# Minibinder substitutions against an archaeal nucleotidyltransferase

The target is a nucleotidyltransferase family protein from Archaea.

Target sequence: MFYEAVFKEFNEKGIEYLVVGGIAANLHGVPRATADLDLAVAIKEENLKKIVSVMRDLGFQPRLPVEIEDFASLENLEMWHREKNMQVFTFWNPKTPYSEIDIFIHNPIDFNELNRSREMIDAGDLSIPIVSLDCLIELKTLSDREQDRSDIAALEKIRKLRGGND

Starting binder: MTEEQKEKLAKLILKYIIKTIRKAFIYQLRIQDEAETEEDFEELIEEYREENEYDWEEFLEEAREILR

In silico complex, binder last:
């Protein structure tokens, strides 16, 4: 898993992103194995272009048979979401074949709202932004997948124990 | 234990578990990207172990205060 370089480059380039999904659930206390990195990002052309540049430089490729630059087109993301019912765009790296990165192409909750309440996980000179516990529960509720229901139950118990219920 | 003590201890245990999980995540990243030699790997593992020992001692101290 080679996610440290992704986090360092995203931070250095000022890319607006948040860790969501299973890794975020684990980092909030859900004890389960997690495989893929899931990200919410600011869906604006400037941010998407920076993401494409970093992903290309690190050797990531789209899983879909499209050009990597196609990800930086707001029109493409809207079309993929509307016409193909696509929720995430997946990057993978042939040098690290177990490292998939899924990025929302449509944020179920406004990115500025997600970002405002984010938590930072710091490790030396590396800082990793994760979605808040409350926002993570809301995101998983909107997705309505079987794994998300298990995560929601665990996250709700964690939230109640922390005293952060609203 | 009183109900107040039980609640405080449960919160402390959760805090410790979350801290431990986050540390494991960070050191997994550092080992994969920073450890080029066996010496690099051993140094990071020792650092990780020392961080865990410090956090465990802090947890025990806080637990003693709750249970006094």
């Amino acid at each position: 898993m080679f996610y440290e370089a992704v986090f360092k480059e995203f931070n250095e380039k000022g890319i607006e992103y948040l860790v969501v999904g299973g890794i975020a659930a684990n980092l909030h206390g859900v004890p389960r194995a997690t495989a893929d990195l899931d990200l919410a990002v600011a869906i604006k052309e400037e941010n998407l272009k920076k993401i494409v540049s970093v992903m290309r430089d690190l050797g990531f490729q789209p899983r879909l048979p499209v050009e990597i630059e196609d990800f930086a087109s707001l029109e493409n993301l809207e079309m993929w979401h509307r016409e193909k019912n696509m929720q995430v765009f997946t990057f993978w790296n042939p040098k690290t074949p177990y490292s998939e990165i899924d990025i929302f192409i449509h944020n179920p909750i406004d990115f500025n709202e997600l970002n405002r309440s984010r938590e930072m996980i710091d490790a030396g000179d590396l800082s990793i932004p994760i979605v808040s516990l409350d926002c993570l529960i809301e995101l998983k509720t909107l997705s309505d997948r079987e794994q998300d229901r298990s995560d929601i139950a665990a996250l709700e118990k964690i939230r109640k124990l922390r005293g952060g219920n609203d | 234990m009183t109900e107040e003590q039980k609640e405080k201890l449960a919160k402390l245990i959760l805090k410790y578990i979350i801290k431990t999980i986050r540390k494991a995540f960070i050191y997994q990243l550092r080992i994969q990207d920073e450890a080029e030699t066996e010496e690099d790997f051993e140094e990071l593992i020792e650092e990780y172990r020392e961080e865990n020992e410090y956090d465990w001692e802090e947890f025990l101290e806080e637990a003693r205060e709750i249970l006094r």

All structures and binding outcomes here are computed predictions, not measurements.

## Candidate 1

Asp33→Glu lengthens a first-helix binder residue that lies against target Glu4 and hydrogen-bonds to the Ala5 backbone. The substitution is predicted to stabilize the complex, making this candidate the incumbent, the design that later candidates modify.

Glu33 touches target Phe2 and hydrogen-bonds to the backbone of Tyr3, Glu4 and Ala5. Its longer reach probably lets it cap the start of that target helix, despite the like charge of Glu4.

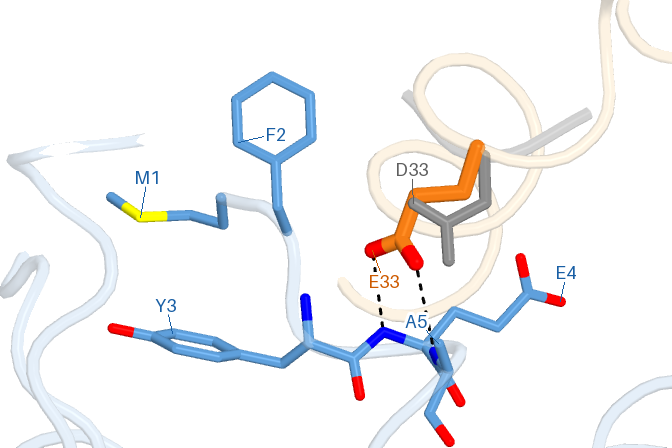
Asp33→Glu beside target Met1 through Ala5, with the old side chain gray, the new one orange and target residues blue. The close-ups each come from a single predicted structure, whose polar contacts are dashed; the text goes by what most predictions agree on, which may be fewer bonds.

## Candidate 2

Glu7→Leu changes a binder residue with no steady target contact, and Gln32→Glu one that hydrogen-bonds to the backbone of target Met1. Together they are predicted to destabilize the complex greatly.

No reliable pose emerges. Glu32 may suffer from losing the amide's donor group near acidic target Glu4, but its effect is not isolated.

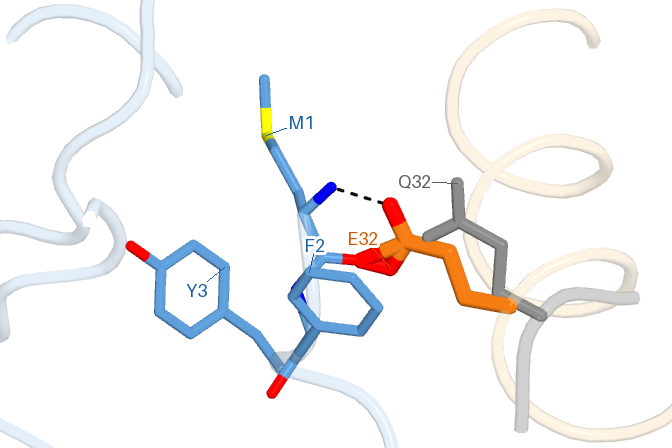
Gln32→Glu with target Met1, Phe2 and Tyr3.

## Candidate 3

The binder takes Leu14→Val, Glu33→Ala and Asn52→Ala. Leu14 rests on target Ile158, Leu161 and Arg162, Glu33 bonds to the backbone around target Glu4, and Asn52, on the second helix, has no steady partner. This set is predicted to stabilize the complex and is carried forward.

Val14 retains target Leu161, while Ala33 touches target Glu4 without the hydrogen bonds. Binder positions 33 and 34 no longer hold negative charge near that glutamate. This relief may outweigh the lost bonds, although the other substitutions could contribute.

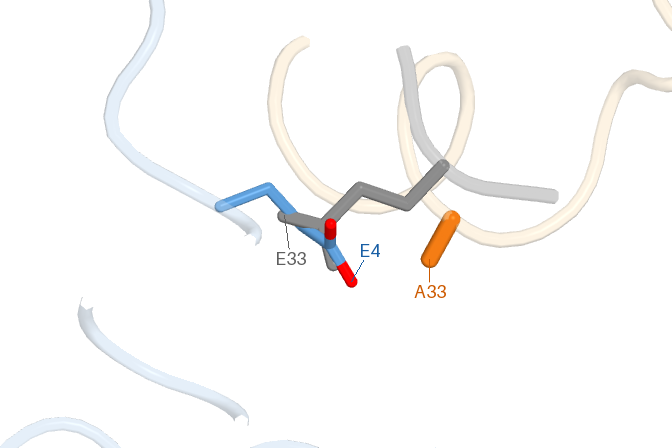
Glu33→Ala beside target Glu4, with the old binder overlaid on the new pose.

## Candidate 4

Ala10→Thr, Arg22→Tyr and Ile26→Leu come together. Binder Ala10 touches target Leu161, and binder Ile26 meets target Ile121 and Ala123. Binder Arg22 forms a salt bridge with target Glu119, hydrogen-bonds to the Leu27 backbone and lies against Leu27 and Ile121.

The combination is predicted to destabilize the complex severely. No dependable pose results; losing the arginine's polar contacts is a plausible cause.

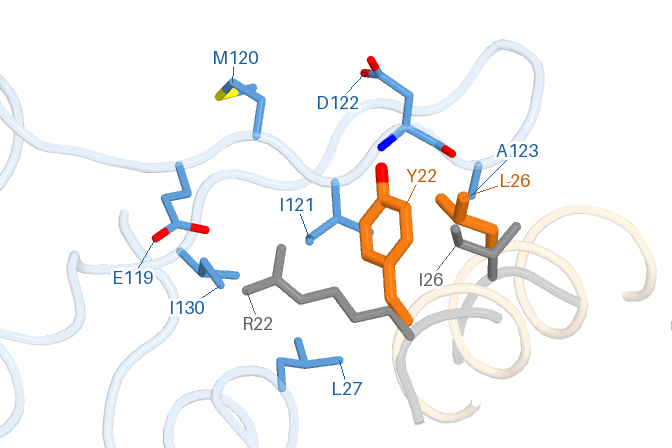
Arg22→Tyr and Ile26→Leu overlaid on the incumbent's pose, near target Leu27, Glu119, Ile121 and Ala123.

## Candidate 5

Phe25→Glu replaces a binder ring that contacts target Met1, Leu27 and Ile121. Alone, it is predicted to destabilize the complex sharply.

The binder's placement becomes uncertain, probably because a carboxylate is costly to bury among nonpolar side chains.

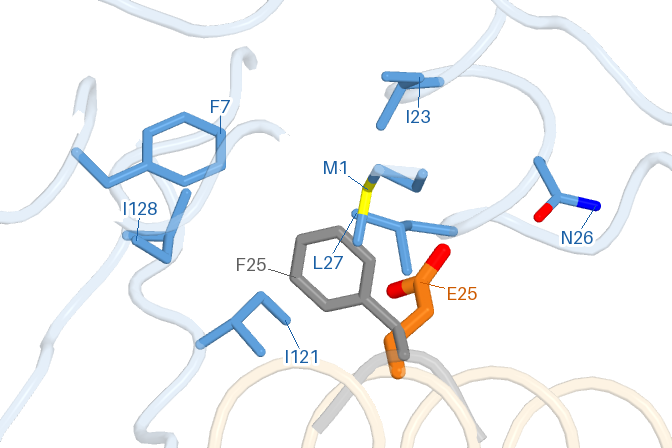
Phe25→Glu overlaid on the incumbent's pose, among target Met1, Leu27 and Ile121.

## Candidate 6

The substitutions are Ile18→Ala, Arg22→Asp and Phe25→Trp. Binder Ile18 leans on target His28, while Arg22 pairs with target Glu119 and shares target Leu27 and Ile121 with Phe25. A large destabilization is predicted.

The binder adopts a different pose in which none of the new residues makes steady contact. Repulsion between Asp22 and target Glu119 may help disfavor the original arrangement.

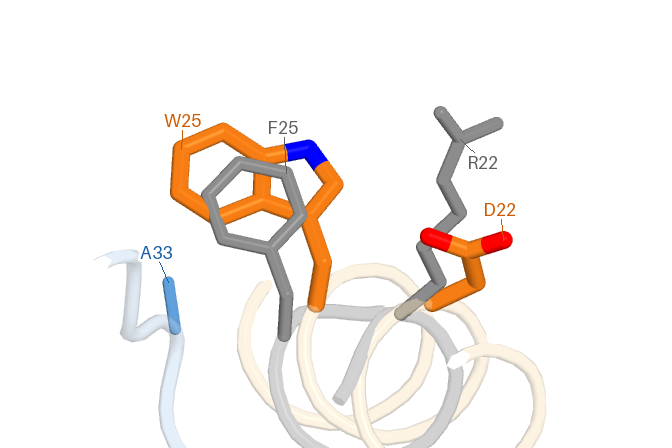
Phe25→Trp and Arg22→Asp with target Ala33, the old binder overlaid on the new pose.

## Candidate 7

Ile17→Glu alters a binder residue that grazes target Gly29. With it come Phe25→Trp and Ile26→Met, at positions that together cover target Met1, Leu27, Ile121 and Ala123. These are predicted to destabilize the complex strongly.

No clear pose remains. The larger ring and flexible methionine may fit the nonpolar patch poorly, though the added charge could also matter.

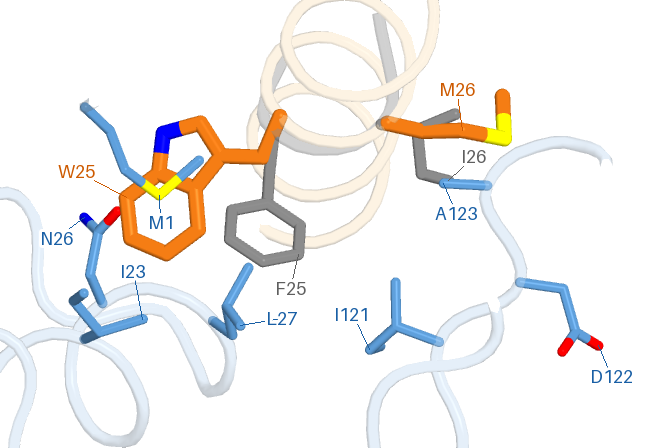
Phe25→Trp and Ile26→Met overlaid on the incumbent's pose, near target Leu27, Ile121 and Ala123.

## Candidate 8

Arg22→Thr changes only the binder residue that links target Leu27, Glu119 and Ile121. The prediction is a greatly destabilized complex.

There is no trustworthy pose. Threonine is short and neutral, so it presumably replaces neither the salt bridge nor the reach to the target backbone.

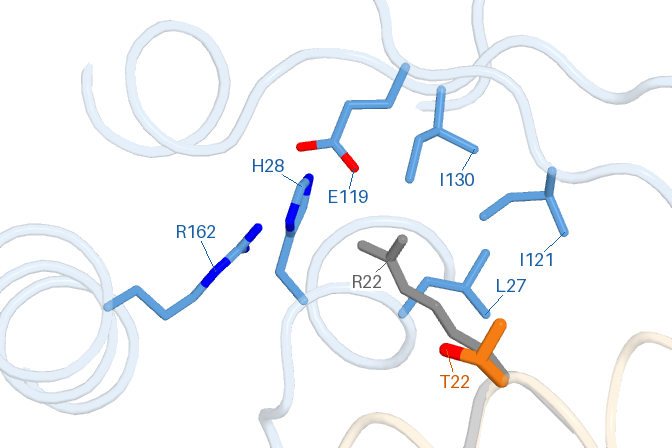
Arg22→Thr overlaid on the incumbent's pose, with target Leu27, Glu119 and Ile121.

## Candidate 9

Ile21→Asn accompanies Glu47→Gln. Binder Ile21 lies against target Asn26, Leu27 and Gly29, whereas Glu47, on the binder's second helix, makes no steady contact. The pair is predicted to stabilize the complex, and both enter the incumbent.

Asn21 hydrogen-bonds to the backbone of target Asn26 and Val30, and binder Phe25 gains contact with target Phe7 and Ile23. An amide plausibly suits the backbone exposed where the target helix becomes a loop, although Gln47 is not tested separately.

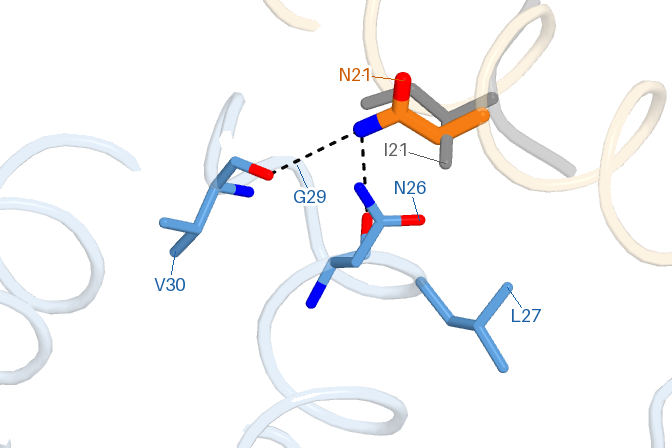
Ile21→Asn with target Asn26, Leu27, Gly29 and Val30.

## Candidate 10

This candidate combines Phe25→Trp, Leu29→Gln and Ala33→His. Binder Phe25 now sits among target Phe7, Ile23, Leu27, Ile121 and Ile128. Leu29 meets target Glu4, Phe7, Ala123 and Ile128, and Ala33 touches target Glu4. The substitutions are predicted to destabilize the complex severely.

With no reliable pose, crowding by tryptophan and burial of polar glutamine are only possible explanations.

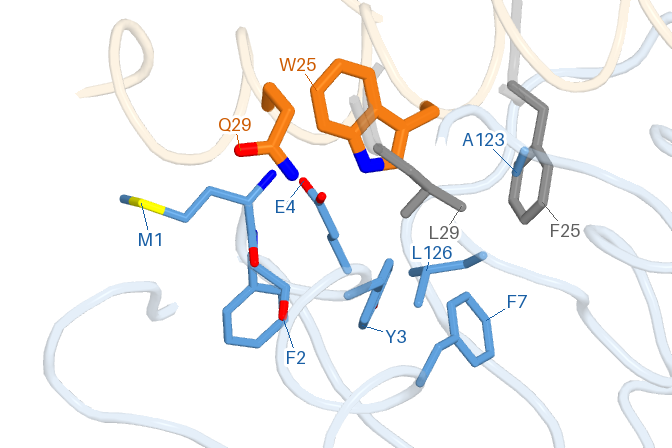
Phe25→Trp and Leu29→Gln near target Glu4, Phe7, Ala123 and Leu126.

## Candidate 11

Ile18→Gly, Arg22→His and Ile26→Val run along one face of the binder helix. Ile18 contacts target His28 and Arg162, Arg22 holds target Leu27 and Glu119, and Ile26 spans target Ile121 to Ala123. Strong destabilization is predicted.

The binder has no settled placement. All three side chains shrink, probably costing packing and the salt bridge, and glycine may also loosen the helix.

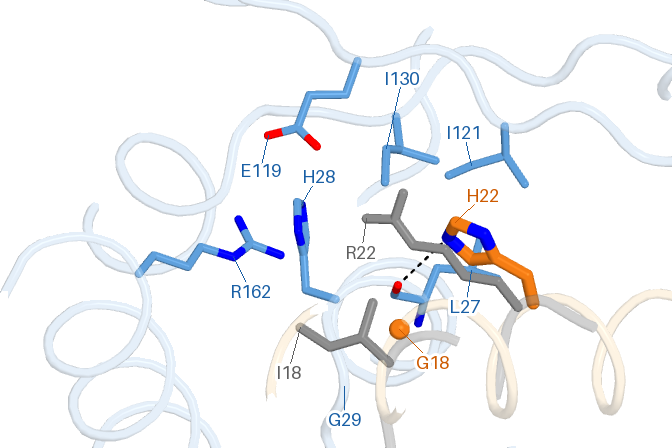
Arg22→His and Ile18→Gly with target Leu27, His28, Glu119 and Arg162.

## Candidate 12

Ala10→Val, Lys11→Arg and Val14→Met enlarge the binder residues around target Leu161; Val14 also reaches target Ile158. They are predicted to destabilize the complex, so the incumbent stays.

Val10 and Met14 keep the same partners, Arg11 only brushes target Leu161, and binder Leu29 loses target Ile128. The extra bulk may nudge the helix out of its fit farther along.

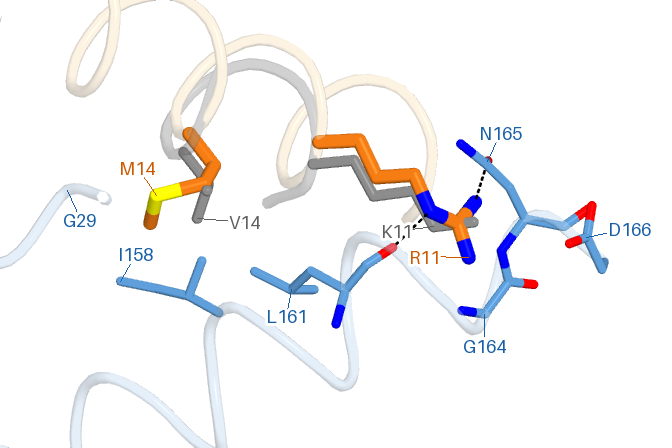
Lys11→Arg and Val14→Met near target Ile158 and Leu161.

## Candidate 13

Gln32→Glu is paired with Glu36→Leu. Binder Gln32 now touches target Glu4 and hydrogen-bonds to its backbone, while Glu36, in a binder loop, lacks a steady partner. The complex is predicted to be greatly destabilized.

No convincing pose forms. The echo of candidate 2 suggests that an acid at position 32 conflicts with target Glu4, though neither case isolates it.

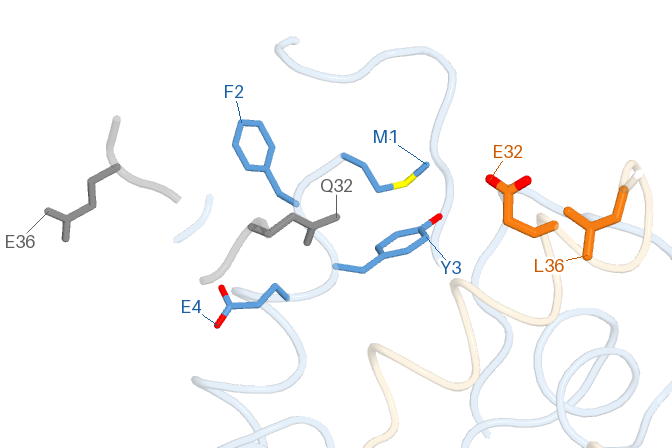
Gln32→Glu and Glu36→Leu overlaid on the incumbent's pose, with target Met1 through Glu4.

## Candidate 14

Val14→Ala trims a binder residue touching target Ile158 and Leu161, and Ile26→Val trims one touching target Ile121, Asp122 and Ala123. This pair is predicted to destabilize the complex sharply.

The pose shifts: Ala14 scarcely reaches target Leu161, and Val26 keeps only target Ala123. The smaller side chains apparently supply too little packing, but their shares cannot be separated.

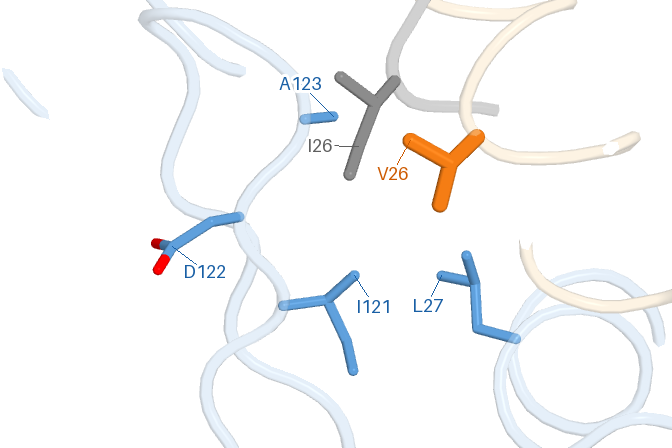
Ile26→Val with target Leu27, Ile121, Asp122 and Ala123.

## Candidate 15

Ile26→Tyr, Leu29→Trp and Gln32→Met alter binder residues that collectively contact target Glu4, Phe7, Ile121 to Ala123, and Ile128. The predicted result is a large destabilization.

The binding arrangement is unresolved. The aromatic rings may be too bulky against the target strands, and methionine lacks glutamine's hydrogen-bonding amide.

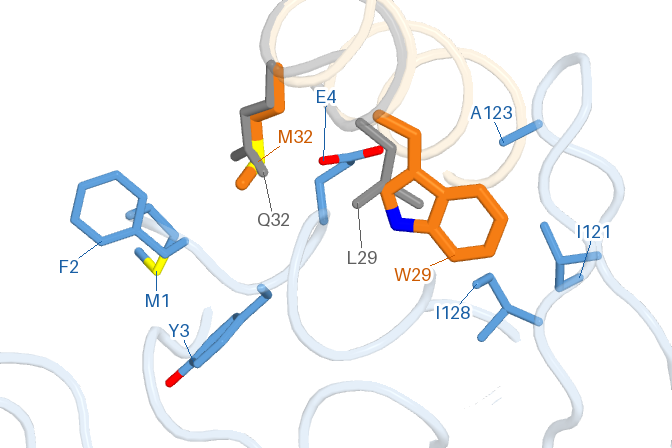
Leu29→Trp and Gln32→Met overlaid on the incumbent's pose, near target Glu4, Ala123 and Ile128.

## Candidate 16

Arg22→Asn puts an amide at the binder position bonded to target Glu119 and the Leu27 backbone. By itself, it is predicted to destabilize the complex severely.

No dependable pose appears. As with threonine, polarity seems insufficient without arginine's length and charge.

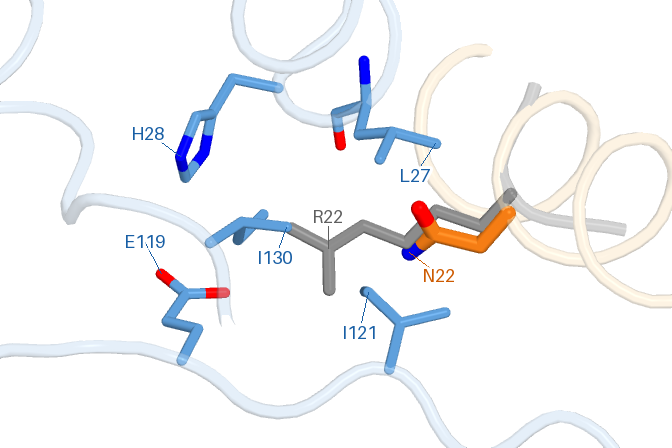
Arg22→Asn overlaid on the incumbent's pose, with target Leu27, Glu119 and Ile121.

## Candidate 17

The binder receives Ile18→Asn, Arg22→Gln and Ala33→Glu. Ile18 rests against target His28 and Arg162, Arg22 engages target Leu27, Glu119 and Ile121, and Ala33 meets target Glu4. Together they are predicted to destabilize the complex greatly.

New contacts cannot be assigned reliably. Because Glu33 is tolerated in candidate 1, the changes at positions 18 and 22 are likelier causes.

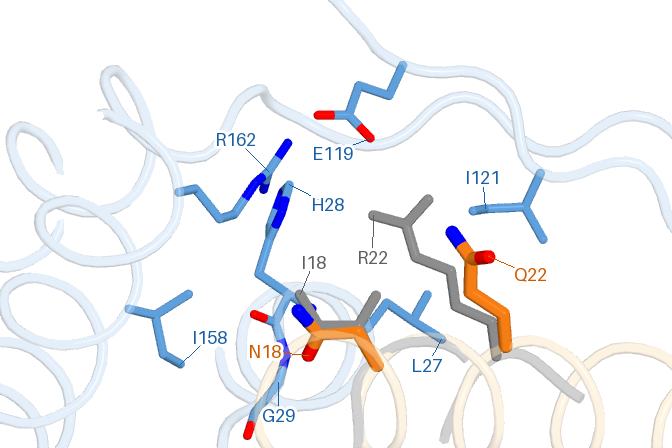
Arg22→Gln and Ile18→Asn overlaid on the incumbent's pose, near target Leu27, His28, Glu119 and Arg162.

## What the predictions favor

The best design is candidate 9: MTEEQKEKLAKLIVKYIIKTNRKAFIYQLRIQAEAETEEDFEELIEQYREEAEYDWEEFLEEAREILR

It carries Leu14→Val, Ile21→Asn, Asp33→Ala, Glu47→Gln and Asn52→Ala. Together these are predicted to stabilize the complex greatly relative to the start, with a confidently modelled interface.

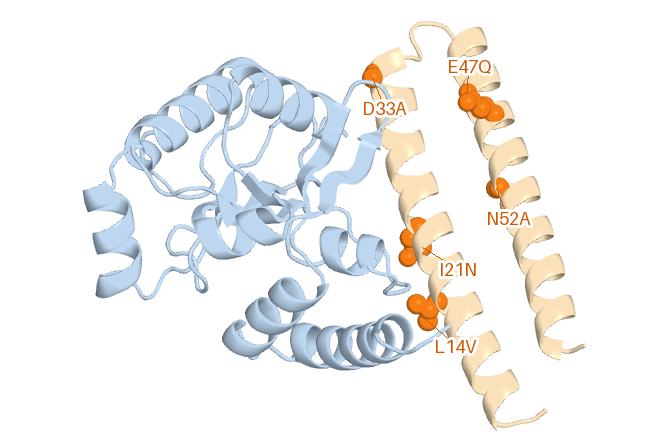
The final complex, with the target pale blue, the binder pale orange and side chains that differ from the start as orange spheres.

The predictions favor an interface carried by the binder's first helix and centered on Arg22 and Phe25. Position 22 appears to need a long, positive side chain reaching target Glu119 and the Leu27 backbone, while phenylalanine at 25 suits the adjoining hydrophobic patch. Single substitutions support both.

Evidence elsewhere comes mostly from combined changes. It favors aliphatic packing from binder Val14, Ile18, Ile26 and Leu29, neutral amides at 21 and 32 that bond to the target backbone, and a small, uncharged residue at 33. The predictions argue against replacing Arg22, placing acids at 25 or 32, enlarging the residues at 25, 26 and 29, adding bulk around target Leu161, or trimming binder positions 14 and 26 together.